The target is a bacterial acyl carrier protein, with this sequence: MQAVISGQLNVDAAQVTPEAEFVKDLGADSLDIVELIMALEERFGIEIPDEQAEKIVNVGDVMRYIEKQLI

The starting design is a 90-residue minibinder, with this sequence: SPERMRRTSLERLAALSALYIMSIYFGLASEGANLEPVAREVGNIIAGKVAEVQAVLDAGADEAGERRAKEILRDMLHRAIGLIEEQAAQ

Predicted starting complex, target first:
């Protein structure tokens, strides 16, 4: 997961902590968020509904959602 | 082919970007925001920018086309979300 996020946002993997906010801490704009969601769906073979996507603020939000989607 | 895969990915990115905007719009409306004053303009921005992206991709989904398509989508997201959030704050 950290590798996908650090690769999509072009940030050091060390910056990708559960508390890191995509916009405020990692410098993502809205397109970066949409691209990241698309990359995560492809990598993990899941769907992230737009309703959930709009509520994502930090790396922890994504981690918790993906964990719920995996057995 | 790299261009065909790039075109497909960019088309999906455009669609998801539009849906992301609409999810924000309806989410705030469901929380009580009166977004009627900006509804037409938001719709016009999305429709216009998606059409611009389609035209860029029809001309070619090479690296330059990809950069141009992403610029258009960034502008779409910035302007539409900005209008929605500004209106919701009133």
């Amino acid at each position: 997961m950290q590798a996908v996020i650090s690769g999509q946002l072009n940030v050091d993997a060390a910056q990708v902590t559960p508390e890191a906010e995509f916009v405020k801490d990692l410098g993502a704009d809205s397109l970066d968020i949409v691209e990241l969601i698309m990359a995560l769906e492809e990598r993990f073979g899941i769907e992230i509904p737009d309703e959930q996507a709009e509520k994502i603020v930090n790396v922890g939000d994504v981690m918790r959602y993906i964990e719920k989607q995996l057995i | 082919s790299p261009e065909r895969m790039r075109r497909t990915s960019l088309e999906r990115l455009a669609a998801l970007s539009a849906l992301y905007i609409m999810s924000i719009y309806f989410g705030l409306a469901s929380e009580g925001a009166n977004l009627e004053p900006v509804a037409r303009e938001v719709g016009n921005i999305i429709a216009g920018k998606v059409a611009e992206v389609q035209a860029v991709l029809d001309a070619g989904a090479d690296e330059a086309g990809e950069r141009r398509a992403k610029e258009i989508l960034r502008d779409m997201l910035h302007r539409a979300i900005g209008l929605i959030e500004e209106q919701a704050a009133q």

The site on the target is mostly helical. It combines hydrophobic residues, including L31, V34, M38 and A53, with the acidic D29, D32, E35, E41, D50, E51 and E54. The binder meets it with helices 1 and 3. All structures and binding outcomes here come from computation rather than measurement.

## Mutant 1: R12N

Q: The binder's R12, in helix 1, rests against the target's M38 and forms a salt bridge with E41. Could R12N give the binder a tighter hold?

A: No, a far looser hold is predicted, and the mutant cannot be placed on the target with confidence. Asparagine is short and neutral, so it probably leaves the target's E41 without a charged partner.

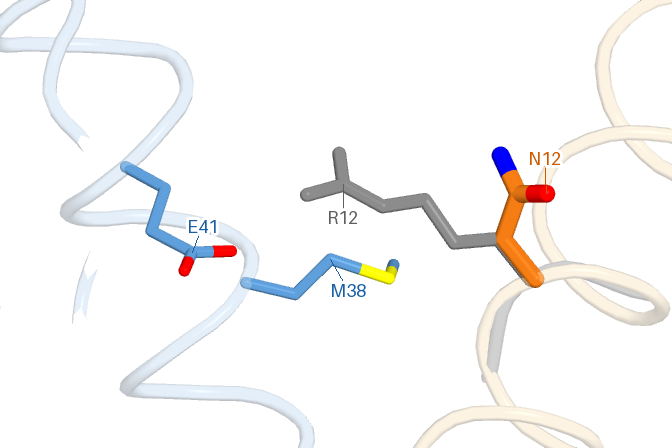
R12N laid onto the earlier design's pose, with the old side chain gray, the new one orange and the target's M38 and E41 blue. Only one of the repeated predictions is pictured each time, with dashes for its possible hydrogen bonds; the text counts only contacts that most of the models share.

## Mutant 2: Y20K and L77N

Q: The binder's Y20, in helix 1, lies against the target's V34, A53 and E54, while L77, in helix 3, touches the target's S30 and L31. What happens to affinity when Y20K and L77N are introduced together?

A: Predicted affinity falls sharply, and no reliable binding arrangement emerges. Both replacements put polar groups beside hydrophobic target residues, a likely cost, though their effects cannot be separated.

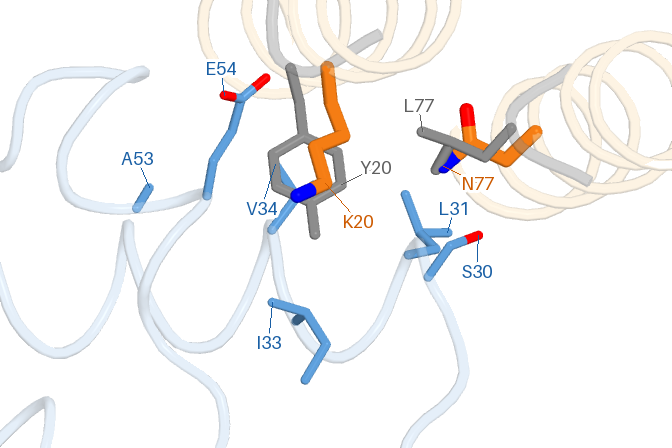
Y20K and L77N with the target's S30, L31, I33, V34, A53 and E54.

## Mutant 3: Y20M

Q: Y20M alone swaps the binder's ring beside the target's V34, A53 and E54 for a flexible hydrophobic chain. Where does this mutant land relative to the running best?

A: Far below it in predicted binding, with its position on the target uncertain. Hydrophobic character alone seems insufficient here, and the shape of tyrosine may matter.

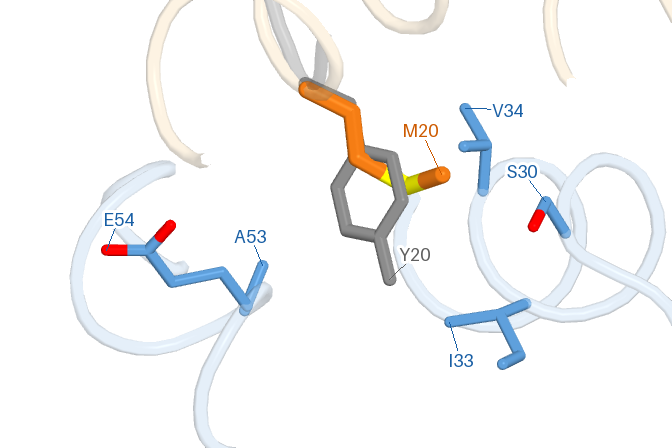
Y20M laid onto the earlier pose, near the target's V34, A53 and E54.

## Mutant 4: I24N

Q: The binder's I24, in helix 1, hydrogen-bonds through its backbone to the target's E54. Could I24N tighten the hold?

A: No, the computed hold is much looser, and the complex has no dependable geometry. Asparagine could make the same backbone bond, so that contact does not explain the loss. The hydrophobic side chain may support local packing.

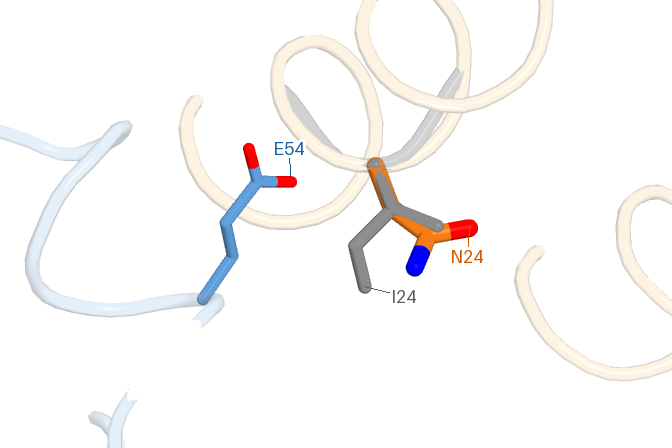
I24N laid onto the earlier pose, beside the target's E54.

## Mutant 5: Y20F

Q: Y20F removes only the hydroxyl from the binder's ring next to the target's V34, A53 and E54. What happens to affinity?

A: Modelled affinity falls steeply, leaving no trustworthy placement. The hydroxyl appears to matter in the starting design, but it has no evident hydrogen bond to the target, so the contacts do not say why.

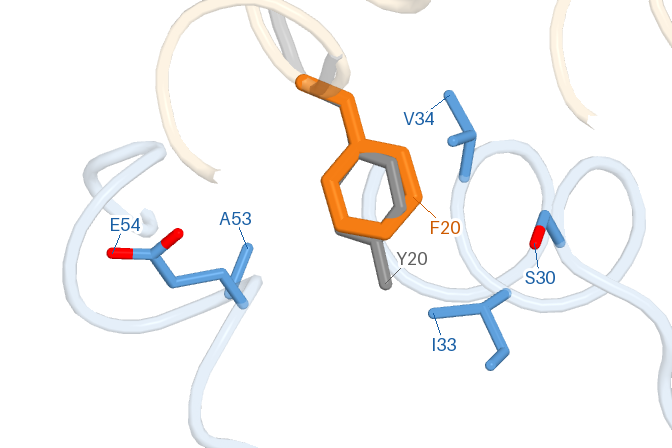
Y20F laid onto the earlier pose, near the target's V34, A53 and E54.

## Mutant 6: R74L and L77K

Q: In binder helix 3, R74 forms salt bridges with the target's D29 and D32 and touches L31, while the binder's L77 meets the target's S30 and L31. Where does a mutant with R74L and L77K land relative to the running best?

A: Far below it in predicted binding, and how it would dock is unclear. Losing the salt bridges could be responsible, as could putting a charge in the leucine's place, or both.

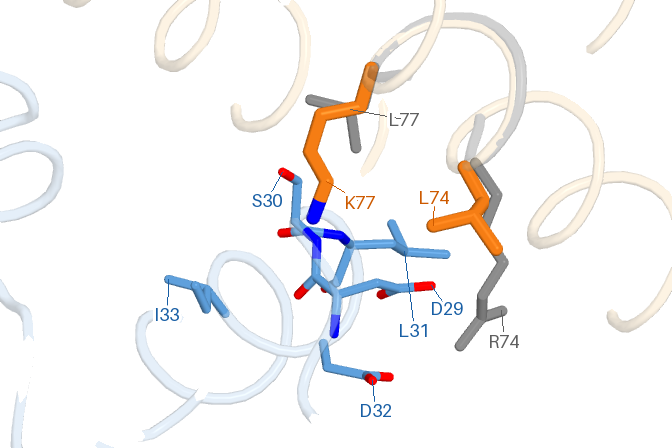
R74L and L77K laid onto the earlier pose, with the target's D29, S30, L31 and D32.

## Mutant 7: K70V

Q: The binder's K70, in helix 3, leans on the target's L31 and pairs with the charge of E35. Could K70V give a tighter hold?

A: No, a far looser hold is expected, with no convincing bound structure. Valine probably lacks the reach and charge to engage the target's E35. The starting design remains the running best.

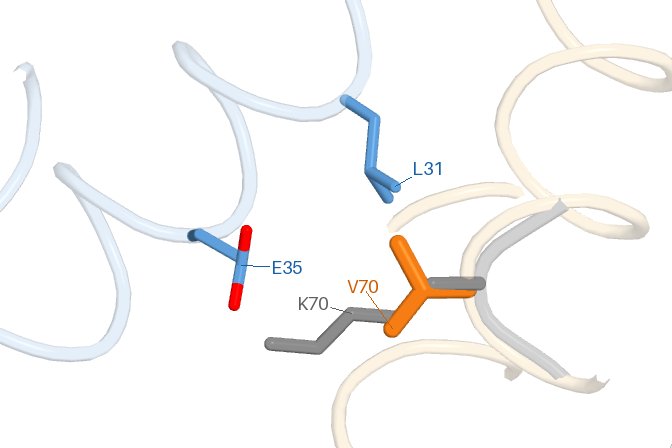
K70V laid onto the earlier pose, with the target's L31 and E35.

## Mutant 8: L16R

Q: The binder's L16, in helix 1, touches the target's M38. What happens to affinity when L16R is introduced?

A: Predicted affinity rises greatly. R16 lies along the target's V34, M38 and D50, forms salt bridges with E41 and D50, and hydrogen-bonds to the backbone of I48. Arginine likely fits because its long stem covers hydrophobic surface while its tip reaches the acids.

Elsewhere in the binder, I24 now rests on the target's E54, R12 gives up its salt bridge to the target's E41, and S23 loses its bond to the target's D50 backbone. L16R is carried forward.

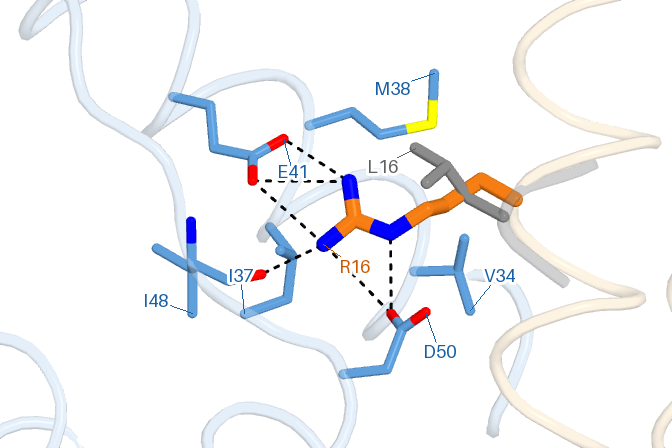
L16R among the target's V34, I37, M38, E41, I48 and D50.

## Mutant 9: Y20F and R67E

Q: The binder's Y20 touches the target's V34, A53 and E54, whereas R67, in binder helix 3, makes no lasting contact. Where does a mutant with Y20F and R67E land relative to the running best?

A: On par in predicted binding. F20 keeps the same partners, and E67 stays out of steady contact. Y20F was very costly before, so R16 may now anchor the binder well enough to spare the hydroxyl, although R67E could also contribute. Neither replacement is kept.

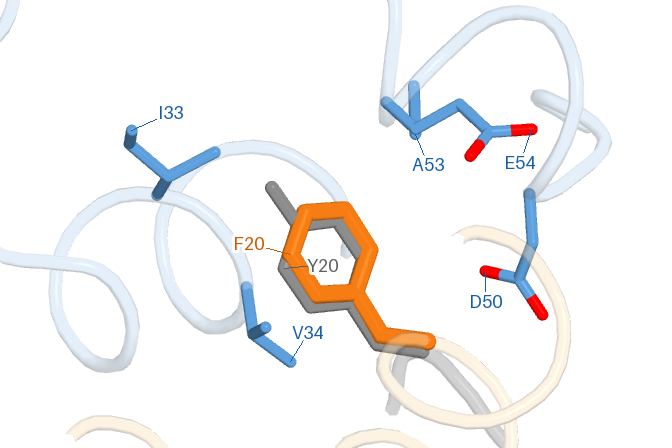
Y20F with the target's I33, V34, D50, A53 and E54.

## Mutant 10: K70R

Q: The binder's K70 still touches the target's L31 and forms a salt bridge with E35. Could K70R tighten the hold?

A: No, the modelled hold stays similar. Arginine reproduces the lysine's contacts, suggesting that either long, positive side chain serves. The running best keeps K70.

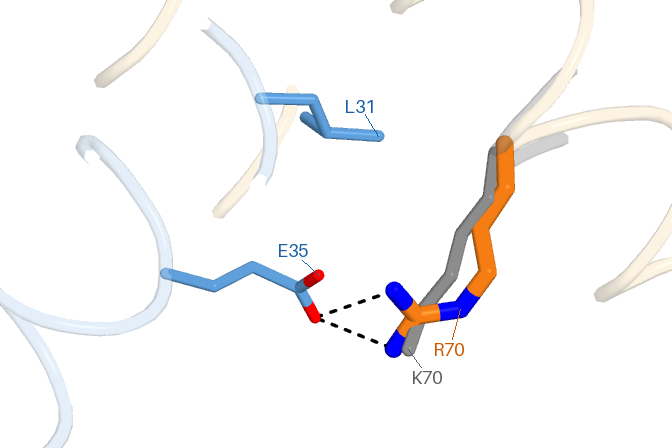
K70R beside the target's L31 and E35.

## Mutant 11: I24N

Q: With R16 in place, the binder's I24 rests against the target's E54. What happens to affinity when I24N is introduced now?

A: Computed affinity falls. N24 makes a backbone hydrogen bond to the target's E54 in place of the packing, and the binder's Y20 loses touch with the target's A53. Isoleucine may help seat this stretch of helix, which would fit its advantage in both backgrounds.

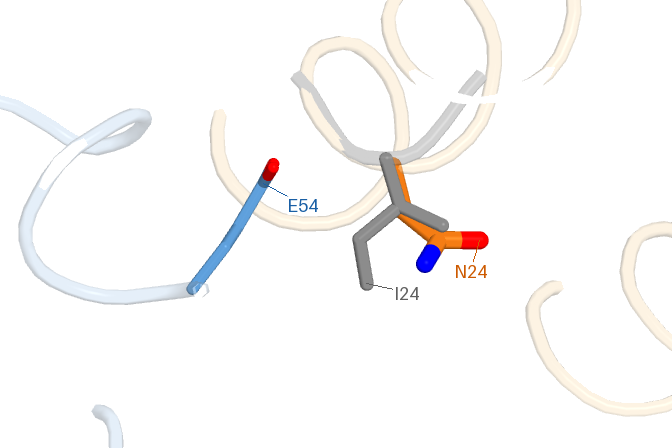
I24N next to the target's E54.

## Mutant 12: G27R

Q: The binder's G27, in helix 1, has no consistent contact with the target. Where does the G27R mutant land relative to the running best?

A: Above it in predicted binding. R27 reaches the target's E54, lying against it and forming a salt bridge. This probably extends the interface, and replacing glycine may also steady the helix. G27R joins L16R in the running best.

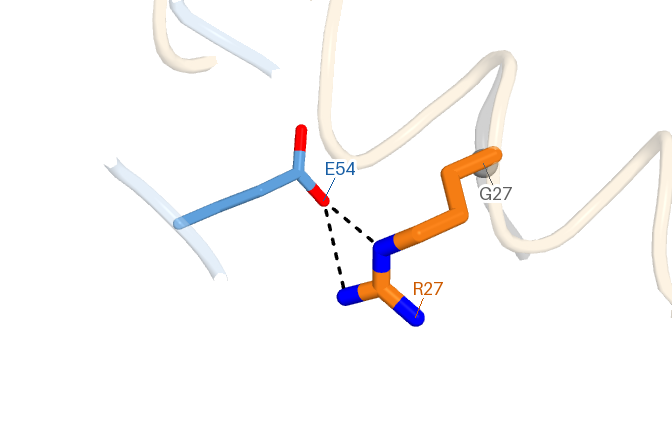
G27R with the target's E54.

## Mutant 13: S23N

Q: The binder's S23, in helix 1, now touches the target's D50 and hydrogen-bonds to E54. Could S23N give a tighter hold?

A: No, a looser hold is predicted. N23 keeps those contacts and adds a hydrogen bond to the target's D50 backbone, so the contacts do not explain the decline. The larger side chain may fit less comfortably.

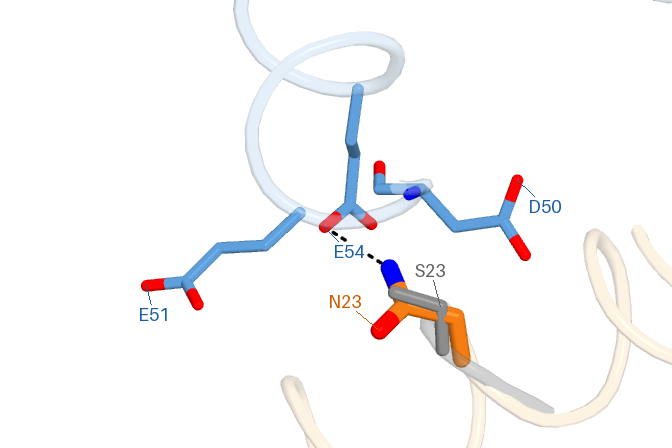
S23N with the target's D50, E51 and E54.

## Mutant 14: L19R and F26R

Q: In binder helix 1, L19 only grazes the target's D50, and F26 has no stable target contact. What happens to affinity when L19R and F26R are introduced?

A: Predicted affinity rises. R19 settles against the target's D50 in a salt bridge, while R26 finds no regular partner. The bridge is a plausible cause, but R26 also adds positive charge toward an acidic target, so neither can take sole credit. Both are carried forward.

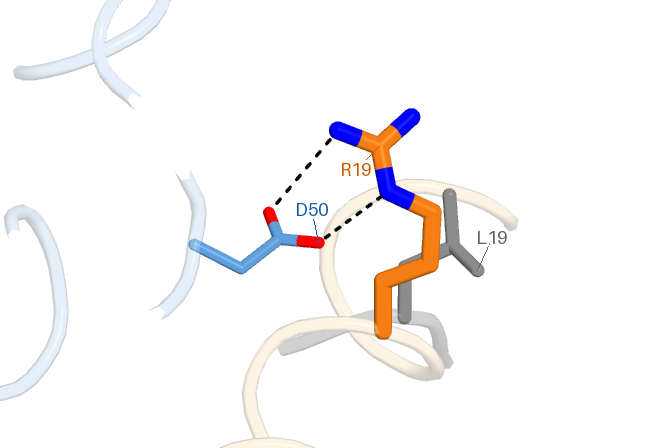
L19R beside the target's D50.

## Mutant 15: L77E

Q: The binder's L77 sits against the target's S30 and L31. Where does the L77E mutant land relative to the running best?

A: Below it in computed binding. E77 keeps that packing and hydrogen-bonds to the target's S30 and the backbone of L31, which residue the binder's L73 now also touches. These gains probably fail to repay the cost of partly burying a negative charge on an acidic target.

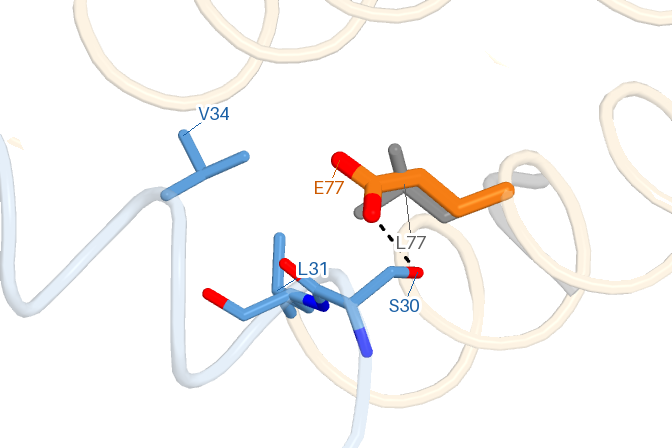
L77E with the target's S30, L31 and V34.

## Mutant 16: S23L

Q: In the running best, S23 touches the target's D50 and hydrogen-bonds to E54 and to the backbone of D50 and E51. Could S23L tighten the hold?

A: No, the predicted hold is far looser. L23 still meets the target's D50 but loses the hydrogen bonds. The binder's R19 stops packing against the target's D50, and Y20 parts from the target's A53 and E54. A bulky, nonpolar residue probably wedges the surfaces apart.

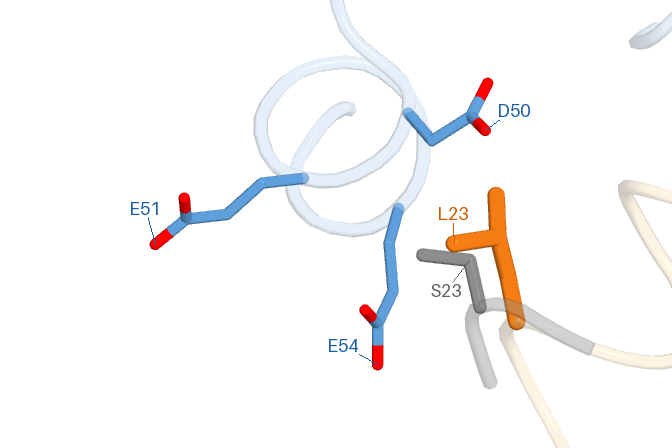
S23L with the target's D50, E51 and E54.

## Mutant 17: S23K

Q: The binder's S23 hydrogen-bonds within the target's acidic stretch of D50, E51 and E54. What happens to affinity when S23K puts a positive charge there?

A: Modelled affinity falls sharply. K23 touches the target's D50 and E51 and forms a salt bridge with E51, and the binder's L73 gains contact with the target's L31. However, the serine's hydrogen bonds vanish, as does the packing of the binder's R19 and I24 against the target's D50 and E54, respectively. Small size appears to matter more than charge here.

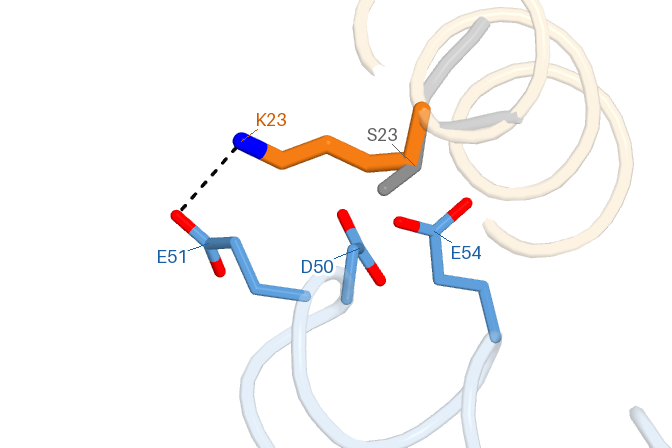
S23K with the target's D50, E51 and E54.

## Mutant 18: L13F and R19N

Q: In binder helix 1, L13 nestles among the target's L31, V34, E35 and M38, and R19 lies against the target's D50 in a salt bridge. Where does a mutant with L13F and R19N land relative to the running best?

A: Below it in predicted binding. F13 keeps the leucine's partners, but N19 scarcely reaches the target's D50, and the binder's K70 slips off the target's L31. The missing salt bridge, crowding by the ring, or both could be responsible.

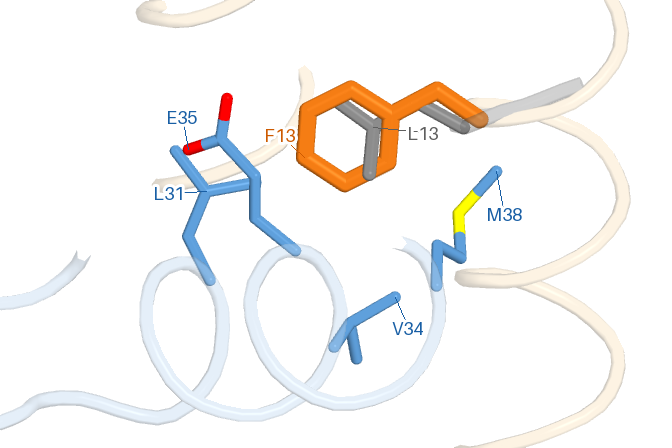
L13F among the target's L31, V34, E35 and M38.

## Mutant 19: L13N

Q: L13N puts a polar side chain where the binder's leucine meets the target's L31, V34, E35 and M38. Could it give a tighter hold?

A: No, a looser hold is expected. N13 hydrogen-bonds to the target's E35 and still touches M38, but leaves L31 and V34. Although the binder's L73 picks up contact with the target's L31, the lost hydrophobic packing likely outweighs the gains.

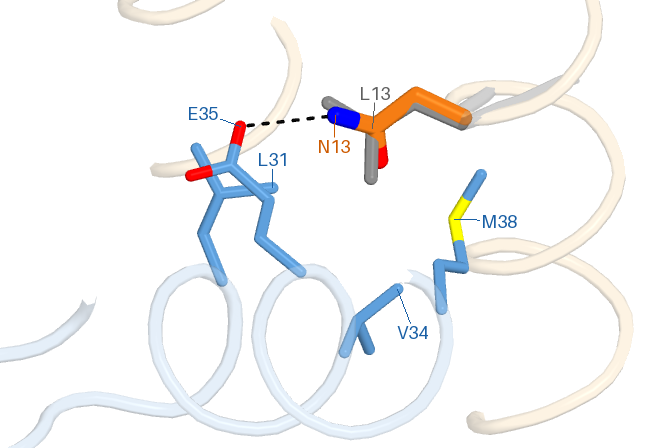
L13N among the target's L31, V34, E35 and M38.

## The overall best

Mutant 14 is the overall best, carrying L16R, L19R, F26R and G27R. It is predicted to bind far better than the starting design, and its interface is modelled with confidence.

Its sequence is: SPERMRRTSLERLAARSARYIMSIYRRLASEGANLEPVAREVGNIIAGKVAEVQAVLDAGADEAGERRAKEILRDMLHRAIGLIEEQAAQ

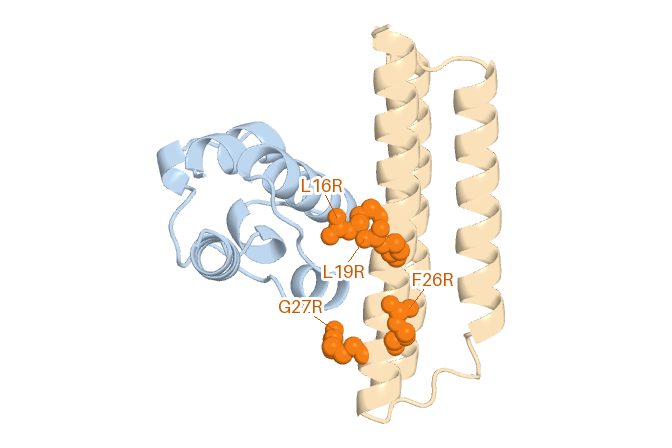
The whole final complex, with the target pale blue, the binder pale orange and side chains that differ from the start as orange spheres.

## What this target wants from a binder

The predictions favor hydrophobic packing surrounded by long, positive side chains. Leucine suits binder positions 13 and 77, around the target's L31. Position 20 favors tyrosine against the target's V34, A53 and E54, with phenylalanine tolerated only in a mutant that also carries R16 and E67. Isoleucine is preferred to asparagine at 24.

Arginine at binder position 16 brings the largest predicted gain, spanning hydrophobic surface to reach the target's E41 and D50. The favored design also sets binder R12 against target M38, and pairs binder R19 with target D50, binder R27 with target E54, and binder R74 with target D29 and D32. Either lysine or arginine at binder position 70 serves the target's E35.

At binder position 23, the predictions favor a small, hydrogen-bonding serine over every larger residue tried, even a positive one. They argue against trading the interface's long, positive side chains for shorter neutral ones, and against replacing its hydrophobic contacts at 13, 20, 24 and 77 with polar or charged residues, even where a new hydrogen bond forms.